# Substitutions in a nanobody against a DUF2442 domain-containing protein

The target is a DUF2442 domain-containing protein from Spirosomataceae.

Target sequence: MTFPAITSVGGLGKYKLYITFADGVEGEVDLKHLADRGVFKIWEEQDIFDKVYIDPDTKSIAWNEQIDLCPDTFYLELRKMTFQEWQQQTNSYAYH

Starting nanobody, numbered sequentially along the chain: QVQLVESGGGLVQAGGSLRLSCAASGFTFGINIVAWYRQAPGKEREWVAAIVTRSGYTRYADSVKGRFTISRDNAKNTVYLQMNSLKPEDTAVYYCNVNSIEPGKPSRQYWGQGTQVTVSA

Modelled complex:
Amino acid sequence: MTFPAITSVGGLGKYKLYITFADGVEGEVDLKHLADRGVFKIWEEQDIFDKVYIDPDTKSIAWNEQIDLCPDTFYLELRKMTFQEWQQQTNSYAYH
Amino acid sequence: QVQLVESGGGLVQAGGSLRLSCAASGFTFGINIVAWYRQAPGKEREWVAAIVTRSGYTRYADSVKGRFTISRDNAKNTVYLQMNSLKPEDTAVYYCNVNSIEPGKPSRQYWGQGTQVTVSA
């Protein structure tokens, strides 16, 4: 059970990203809810939100070696699915 | 090899118009996102507008909505920023930012050298 890989990420202003996945799913995600919390305060403090990249080793959405996000949650958001719904689709495929 | 060439900046009176260009060479513009940023002296860099080149999806900063239009000419691998009803507050160096996709590799960001826009009162 694996999610499609992220293929691109870029900024659409603070705190929005446009993300593309290997299966062709793409769209905008809004990260404003994270901007004043914990380690993500660095986005504003160091003006680095627009320097987002894909970590070549982990394939995560990253801003430096200490701050990253797993793209799978955003894949589900763009597909408008819960994790359980995704799991059920992939599990039915796996039985065959 | 990869080059971004920005042009179209200059001096204009308030209320005037300018059209900025970002021409790309050395890569395909199989690029998902091209954005314009600007930086005025003594201020942080500010996102202005972006276009997702495959879909044509666009977004604008609130400060420029209705005045600026981002567009793409696929045949020329060029993205434009049409700036109308310019205000002195729009005075800045404008930068093109390109997010590229290479098959088998994570995307990379590229930045242009910037073009100066000065709007006099």
């Amino acid at each position: 059970m694996t999610f499609p890989a992220i293929t691109s990420v870029g900024g659409l202003g603070k705190y929005k990203l446009y993300i593309t996945f290997a299966d062709g799913v793409e769209g905008e995600v809004d990260l404003k809810h994270l901007a004043d919390r914990g380690v993500f305060k660095i986005w504003e403090e160091q003006d680095i939100f627009d320097k987002v990249y894909i970590d070549p080793d982990t394939k995560s959405i990253a801003w430096n070696e200490q701050i990253d996000l797993c793209p799978d949650t955003f894949y589900l958001e763009l597909r408008k699915m819960t994790f359980q719904e995704w799991q059920q689709q992939t599990n039915s495929y796996a039985y065959h | 090899q990869v080059q971004l060439v920005e042009s179209g900046g200059g001096l204009v009176q308030a209320g005037g118009s300018l059209r900025l260009s970002c021409a790309a060479s050395g890569f395909t513009f199989g690029i998902n996102i091209v954005a314009w940023y600007r930086q005025a002296p003594g201020k942080e860099r500010e996102w202005v507008a972006a276009i997702v080149t495959r879909s044509g999806y666009t977004r604008y900063a609130d400060s420029v909505k209705g005045r600026f239009t981002i567009s793409r000419d696929n045949a020329k691998n060029t993205v434009y920023l049409q700036m109308n009803s310019l205000k002195p507050e729009d005075t800045a160096v404008y930068y093109c930012n390109v997010n590229s996709i290479e098959p088998g590799k994570p995307s990379r960001q590229y930045w242009g050298q910037g073009t100066q826009v000065t709007v006099s009162a």

All structures and binding outcomes described here are computed predictions, not measurements.

## Step 1: N99L + S107P

The binder substitutions N99L + S107P are predicted to impair binding severely. Originally, both CDR3 residues only graze the target, N99 at V9 and G10, and S107 at V9. The variant cannot be placed reliably on the target, so contacts do not explain the loss. The starting design is retained.

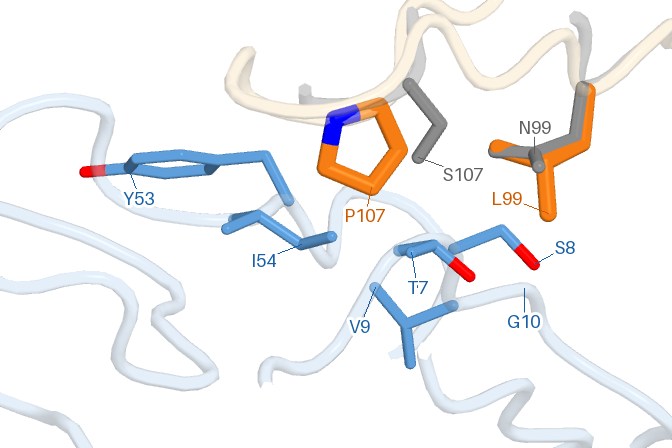
N99L + S107P laid onto the earlier pose near target V9, G10 and Y53, with old side chains gray, new ones orange and target residues blue. Throughout, dashed lines are the polar contacts of just the one model drawn; only those that persist from model to model count as bonds in the text.

## Step 2: N32Y

N32Y is predicted to improve binding and is carried forward. Asparagine at this CDR1 position hardly reaches target S8. Tyrosine lies against target S8, V9 and G10, and hydrogen-bonds to the backbone of Y18 and T20 and to the T20 side chain. Its ring probably supplies a broad surface for one strand while holding the hydroxyl within reach of another.

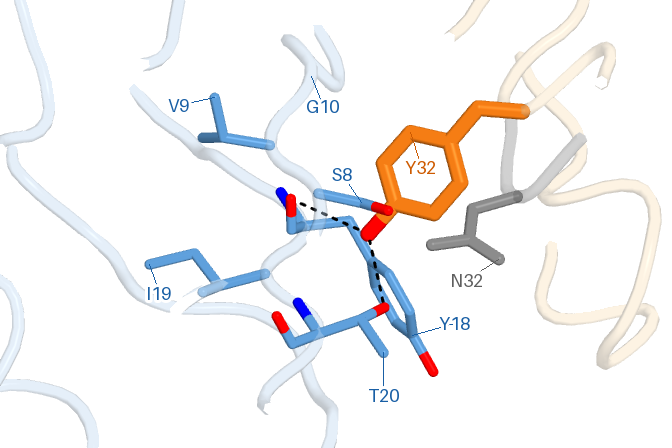
N32Y with target S8, V9, G10, Y18 and T20.

## Step 3: Y32R + P106I

Y32R + P106I ranks far worse than the best design so far. It removes both the tyrosine's strand contacts and a CDR3 proline that rests on target Y53. No dependable pose emerges, and the two effects cannot be separated here.

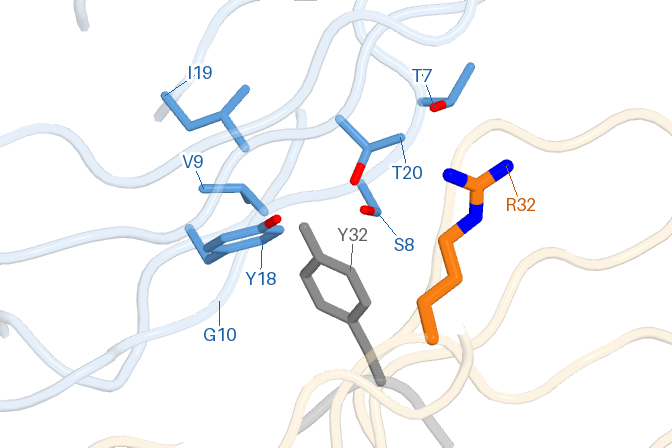
Y32R beside target S8, V9, G10, Y18 and T20.

## Step 4: S107I

S107I gives a poorer predicted binder and is set aside. Serine hydrogen-bonds to the backbone of target V52, whereas isoleucine leans on target V9. Binder I33 also loses contact with target L12. A β-branched side chain may be awkward this close to the target backbone.

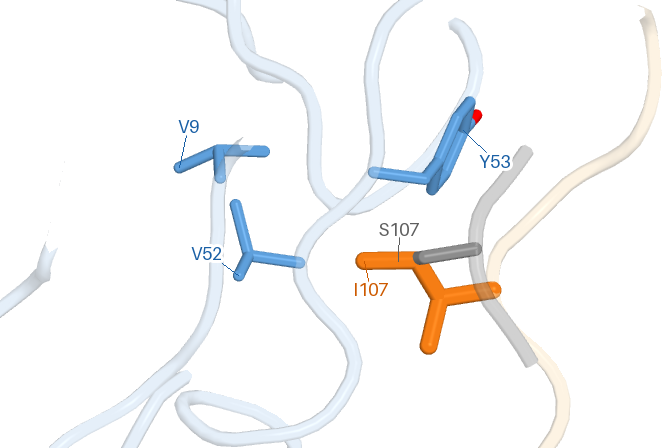
S107I with target V9, V52 and Y53.

## Step 5: Y32Q + S55Y

Y32Q + S55Y scores far below the best design so far. Glutamine replaces the ring that covers the target strand, while a bulky tyrosine replaces a CDR2 serine that merely brushes target Y18 and E26. Losing the ring is a plausible cause, but the pose is too uncertain to interpret.

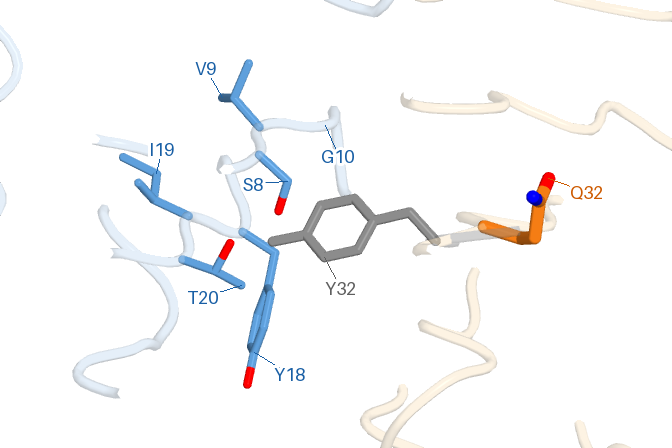
Y32Q near target S8, V9, G10, Y18 and T20.

## Step 6: S55K + S107V

S55K + S107V is predicted to diminish binding. Binder K55 and R45 gain salt bridges to target E26 and D50, respectively. However, valine gives up the serine's bond to target V52 and only skims V9, while binder Y32 and R59 lose hydrogen bonds to target T20 and L12. The new charge pairs apparently do not compensate.

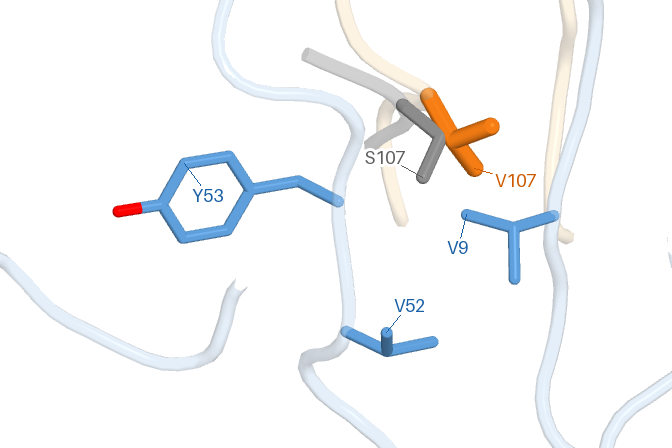
S107V beside target V9, V52 and Y53.

## Step 7: S55D + Y57F

With S55D + Y57F, both in CDR2, the design ranks worse. Aspartate hydrogen-bonds to target Y18 but brings a negative charge close to E26. Phenylalanine preserves packing against target L12, Y18 and E28, yet lacks the hydroxyl that bonds to E28. Binder Y32 also loses its packing along target S8 to G10. Any of these changes could contribute.

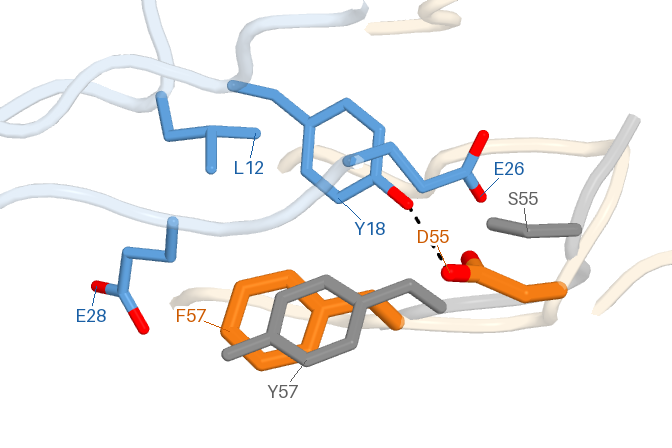
S55D + Y57F with target L12, Y18, E26 and E28.

## Step 8: P106I

P106I alone leaves predicted binding about unchanged and is not kept. The proline's packing against target Y53 gives way to faint contacts with I54 and P56, and binder Y32 loses its packing on target G10. This tolerance suggests that Y32R is the main liability in step 3.

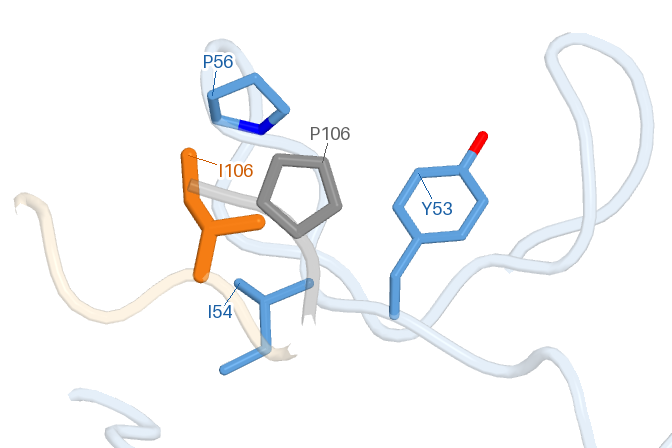
P106I near target Y53, I54 and P56.

## Step 9: I101N + S107P

I101N + S107P is predicted to boost binding greatly, and both substitutions join N32Y in the best design so far. In CDR3, I101 scarcely meets target T7 and S8, whereas asparagine hydrogen-bonds to the backbone of target V9. Proline trades the serine's bond to target V52 for packing against Y53.

Elsewhere, binder Y32 gains packing on target T20, and binder N99 takes over from Q109 in bonding to the target D50 backbone. Binder I33 and P106 lose their contacts with target L12 and Y53, respectively.

An amide suits exposed strand backbone, and proline may stiffen the loop against an aromatic ring, but neither substitution can be credited alone. Since S107P also appears in step 1, that loss may reflect N99L, or a need for N101 alongside the proline.

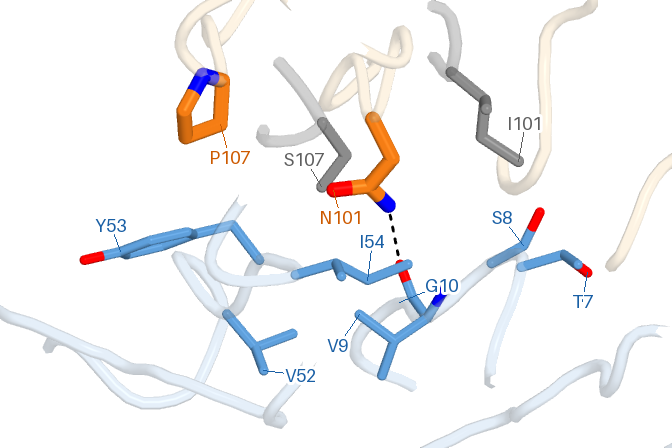
I101N + S107P with target T7, S8, V9, V52 and Y53.

## Step 10: I31V + Y32N

I31V + Y32N yields a much poorer predicted binder. Position 31 in CDR1 makes no lasting target contact with either side chain. At position 32, asparagine keeps none of the tyrosine's packing or hydrogen bonds, making this reversion the likelier cause. The decline comes despite new contacts, including a salt bridge from binder R45 to target D50.

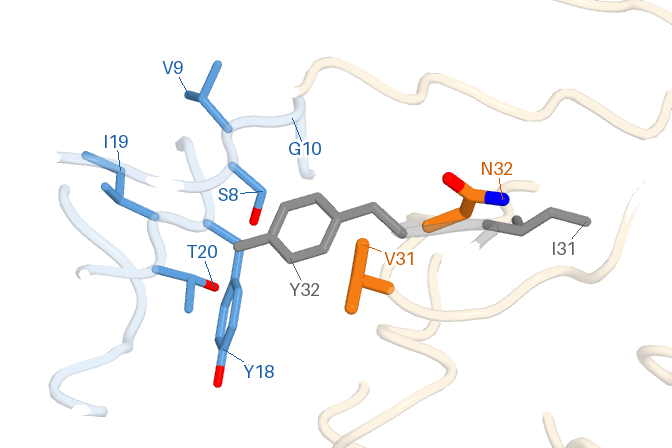
I31V + Y32N with target S8, V9, G10, Y18 and T20.

## Step 11: Y32S + Y57F

Y32S + Y57F is predicted to impair binding sharply. Serine has no stable hold on the target, and phenylalanine retains target Y18 but loses L12 and E28. The nanobody shifts, and its Y37 and N99 lose their hydrogen bonds to target D50. Extra packing by binder I33 seems a poor replacement for the two tyrosines.

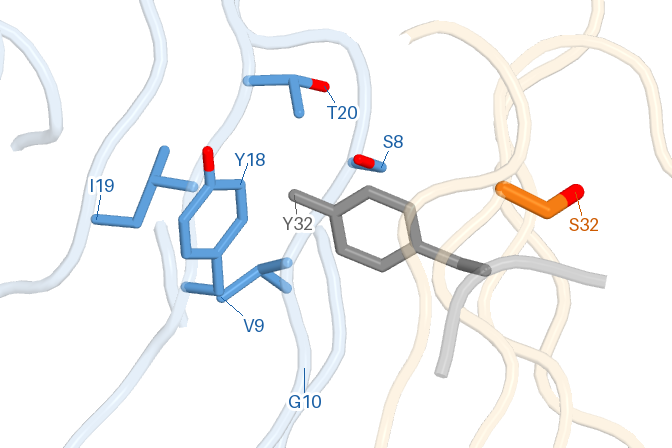
Y32S near target S8, V9, G10, Y18 and T20.

## Step 12: Y32N + S55P

The pair Y32N + S55P ranks far worse. Asparagine reduces the tyrosine's network to a glancing contact with target S8, and proline lacks the hydroxyl through which binder S55 now bonds to target Y18. In the altered pose, binder R59 gains a salt bridge with target E28 but loses its bond to L12 and its packing on K16. Both substitutions may weaken anchoring around target Y18.

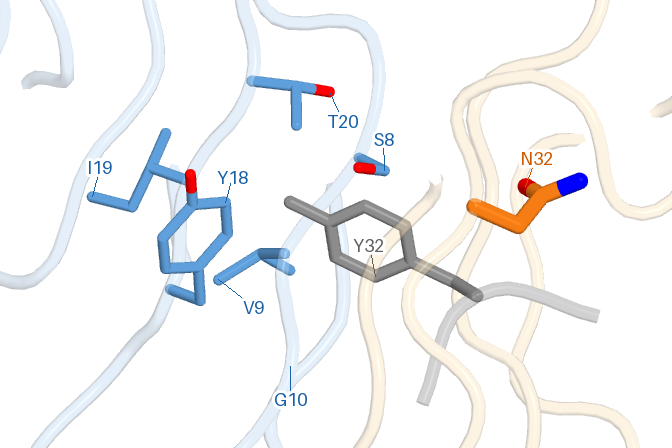
Y32N beside target S8, V9, G10, Y18 and T20.

## Step 13: R108Q

R108Q scores about level with the best design so far and is not adopted. Neither residue at this CDR3 position consistently touches the target, which probably explains why removing the charge matters little.

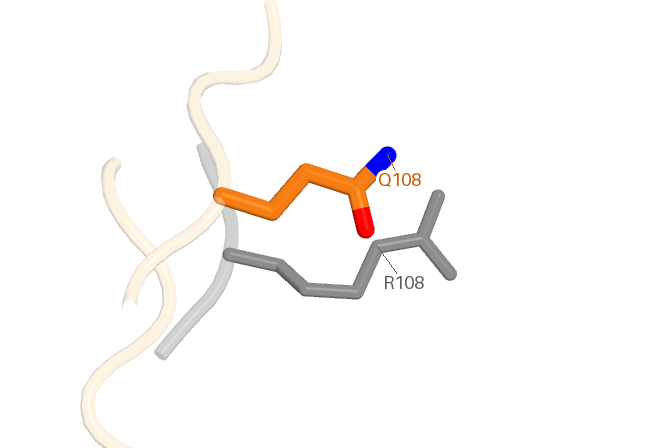
R108Q, with no target residue near enough to be drawn.

## Step 14: Q109S

Q109S is predicted to diminish binding. The CDR3 glutamine lies against target K51, while the shorter serine makes no persistent contact. The pose changes, and binder Y32 loses its packing along target S8 to G10. Glutamine may therefore help to orient the whole nanobody.

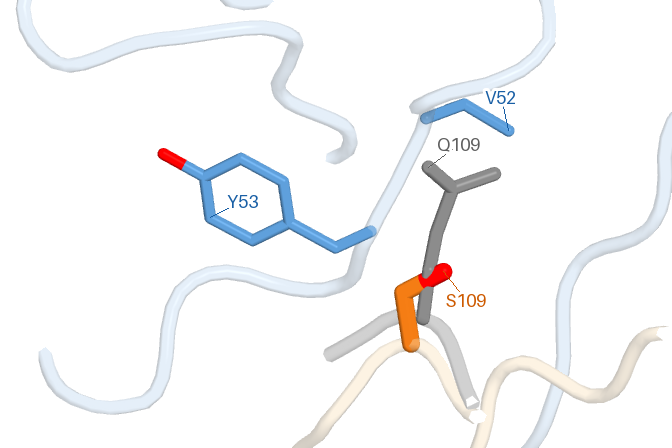
Q109S near target V52 and Y53, with the old binder laid onto the new pose.

## Step 15: Y32I + I33V

Y32I + I33V scores far below the best design so far. Isoleucine at position 32 still covers target S8 and V9, but loses G10, Y18 and T20, hydrogen bonds included. The neighboring valine keeps the contact of I33 with target G10 and adds L12. Hydrophobic packing alone seems insufficient at position 32, although I33V may share the responsibility.

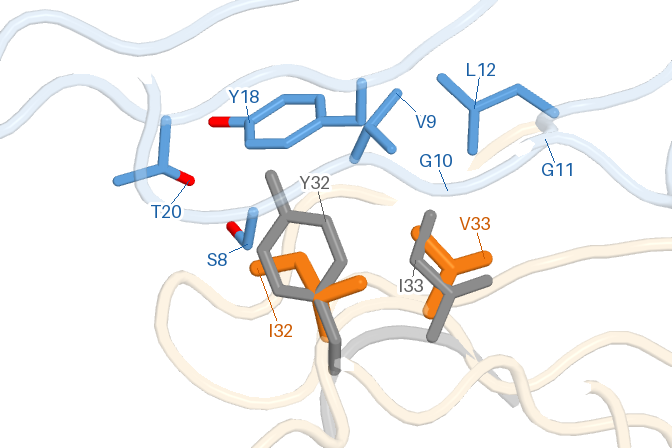
Y32I + I33V with target S8, V9, G10, L12, Y18 and T20.

## Step 16: I33V + S55N

I33V + S55N makes a far poorer predicted binder. Valine touches target Y18 as well as G10, and asparagine keeps the serine's bond to target Y18 while adding one to E26. However, the nanobody moves, and its Y32 no longer lies on target S8 to G10. That loss plausibly outweighs the local gains.

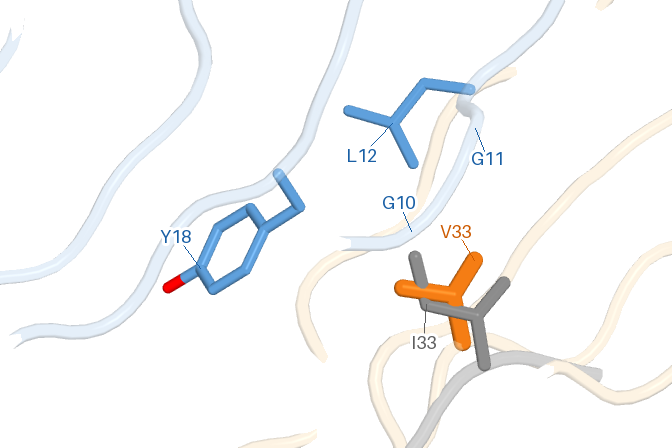
I33V beside target G10, G11, L12 and Y18.

## The final design and what the predictions favor

The best design overall comes from step 9 and carries N32Y + I101N + S107P. It ranks far better than the start, and its interface is predicted with moderate confidence.

Final sequence: QVQLVESGGGLVQAGGSLRLSCAASGFTFGIYIVAWYRQAPGKEREWVAAIVTRSGYTRYADSVKGRFTISRDNAKNTVYLQMNSLKPEDTAVYYCNVNSNEPGKPPRQYWGQGTQVTVSA

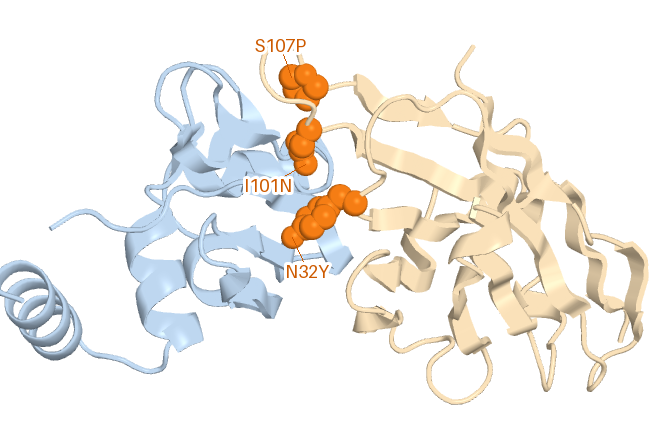
The final complex, with the target pale blue, the binder pale orange and the side chains changed by N32Y + I101N + S107P as orange spheres.

The predictions favor tyrosine at binder position 32, where it combines packing along target S8 to G10 with hydrogen bonds to Y18 and T20. Every variant that replaces it ranks far worse, though each also carries a second substitution. In CDR3, they favor N101 together with P107: an amide for the backbone of target V9 and a compact ring for Y53. Binder N99 offers another amide to the backbone of target D50, and binder Q109 has the length to reach target K51.

In CDR2, the preferred side chains are a small hydroxyl at 55, facing target Y18, and tyrosine at 57, bonding to target E28. Hydrophobic binder residues I33, W47 and V52 cover target G10, L12, G13 and Y18, while binder Y37 and R59 add hydrogen bonds. Positions 106 and 108 tolerate the single substitutions tried.

The predictions discourage β-branched residues at 107 and shortening 109 to serine. Less certainly, because they appear only in pairs, N99L, I33V, Y57F and replacements of S55 are also disfavored. Added salt bridges or hydrogen bonds bring no net predicted benefit in the variants that loosen the hold of binder Y32 on the target strands.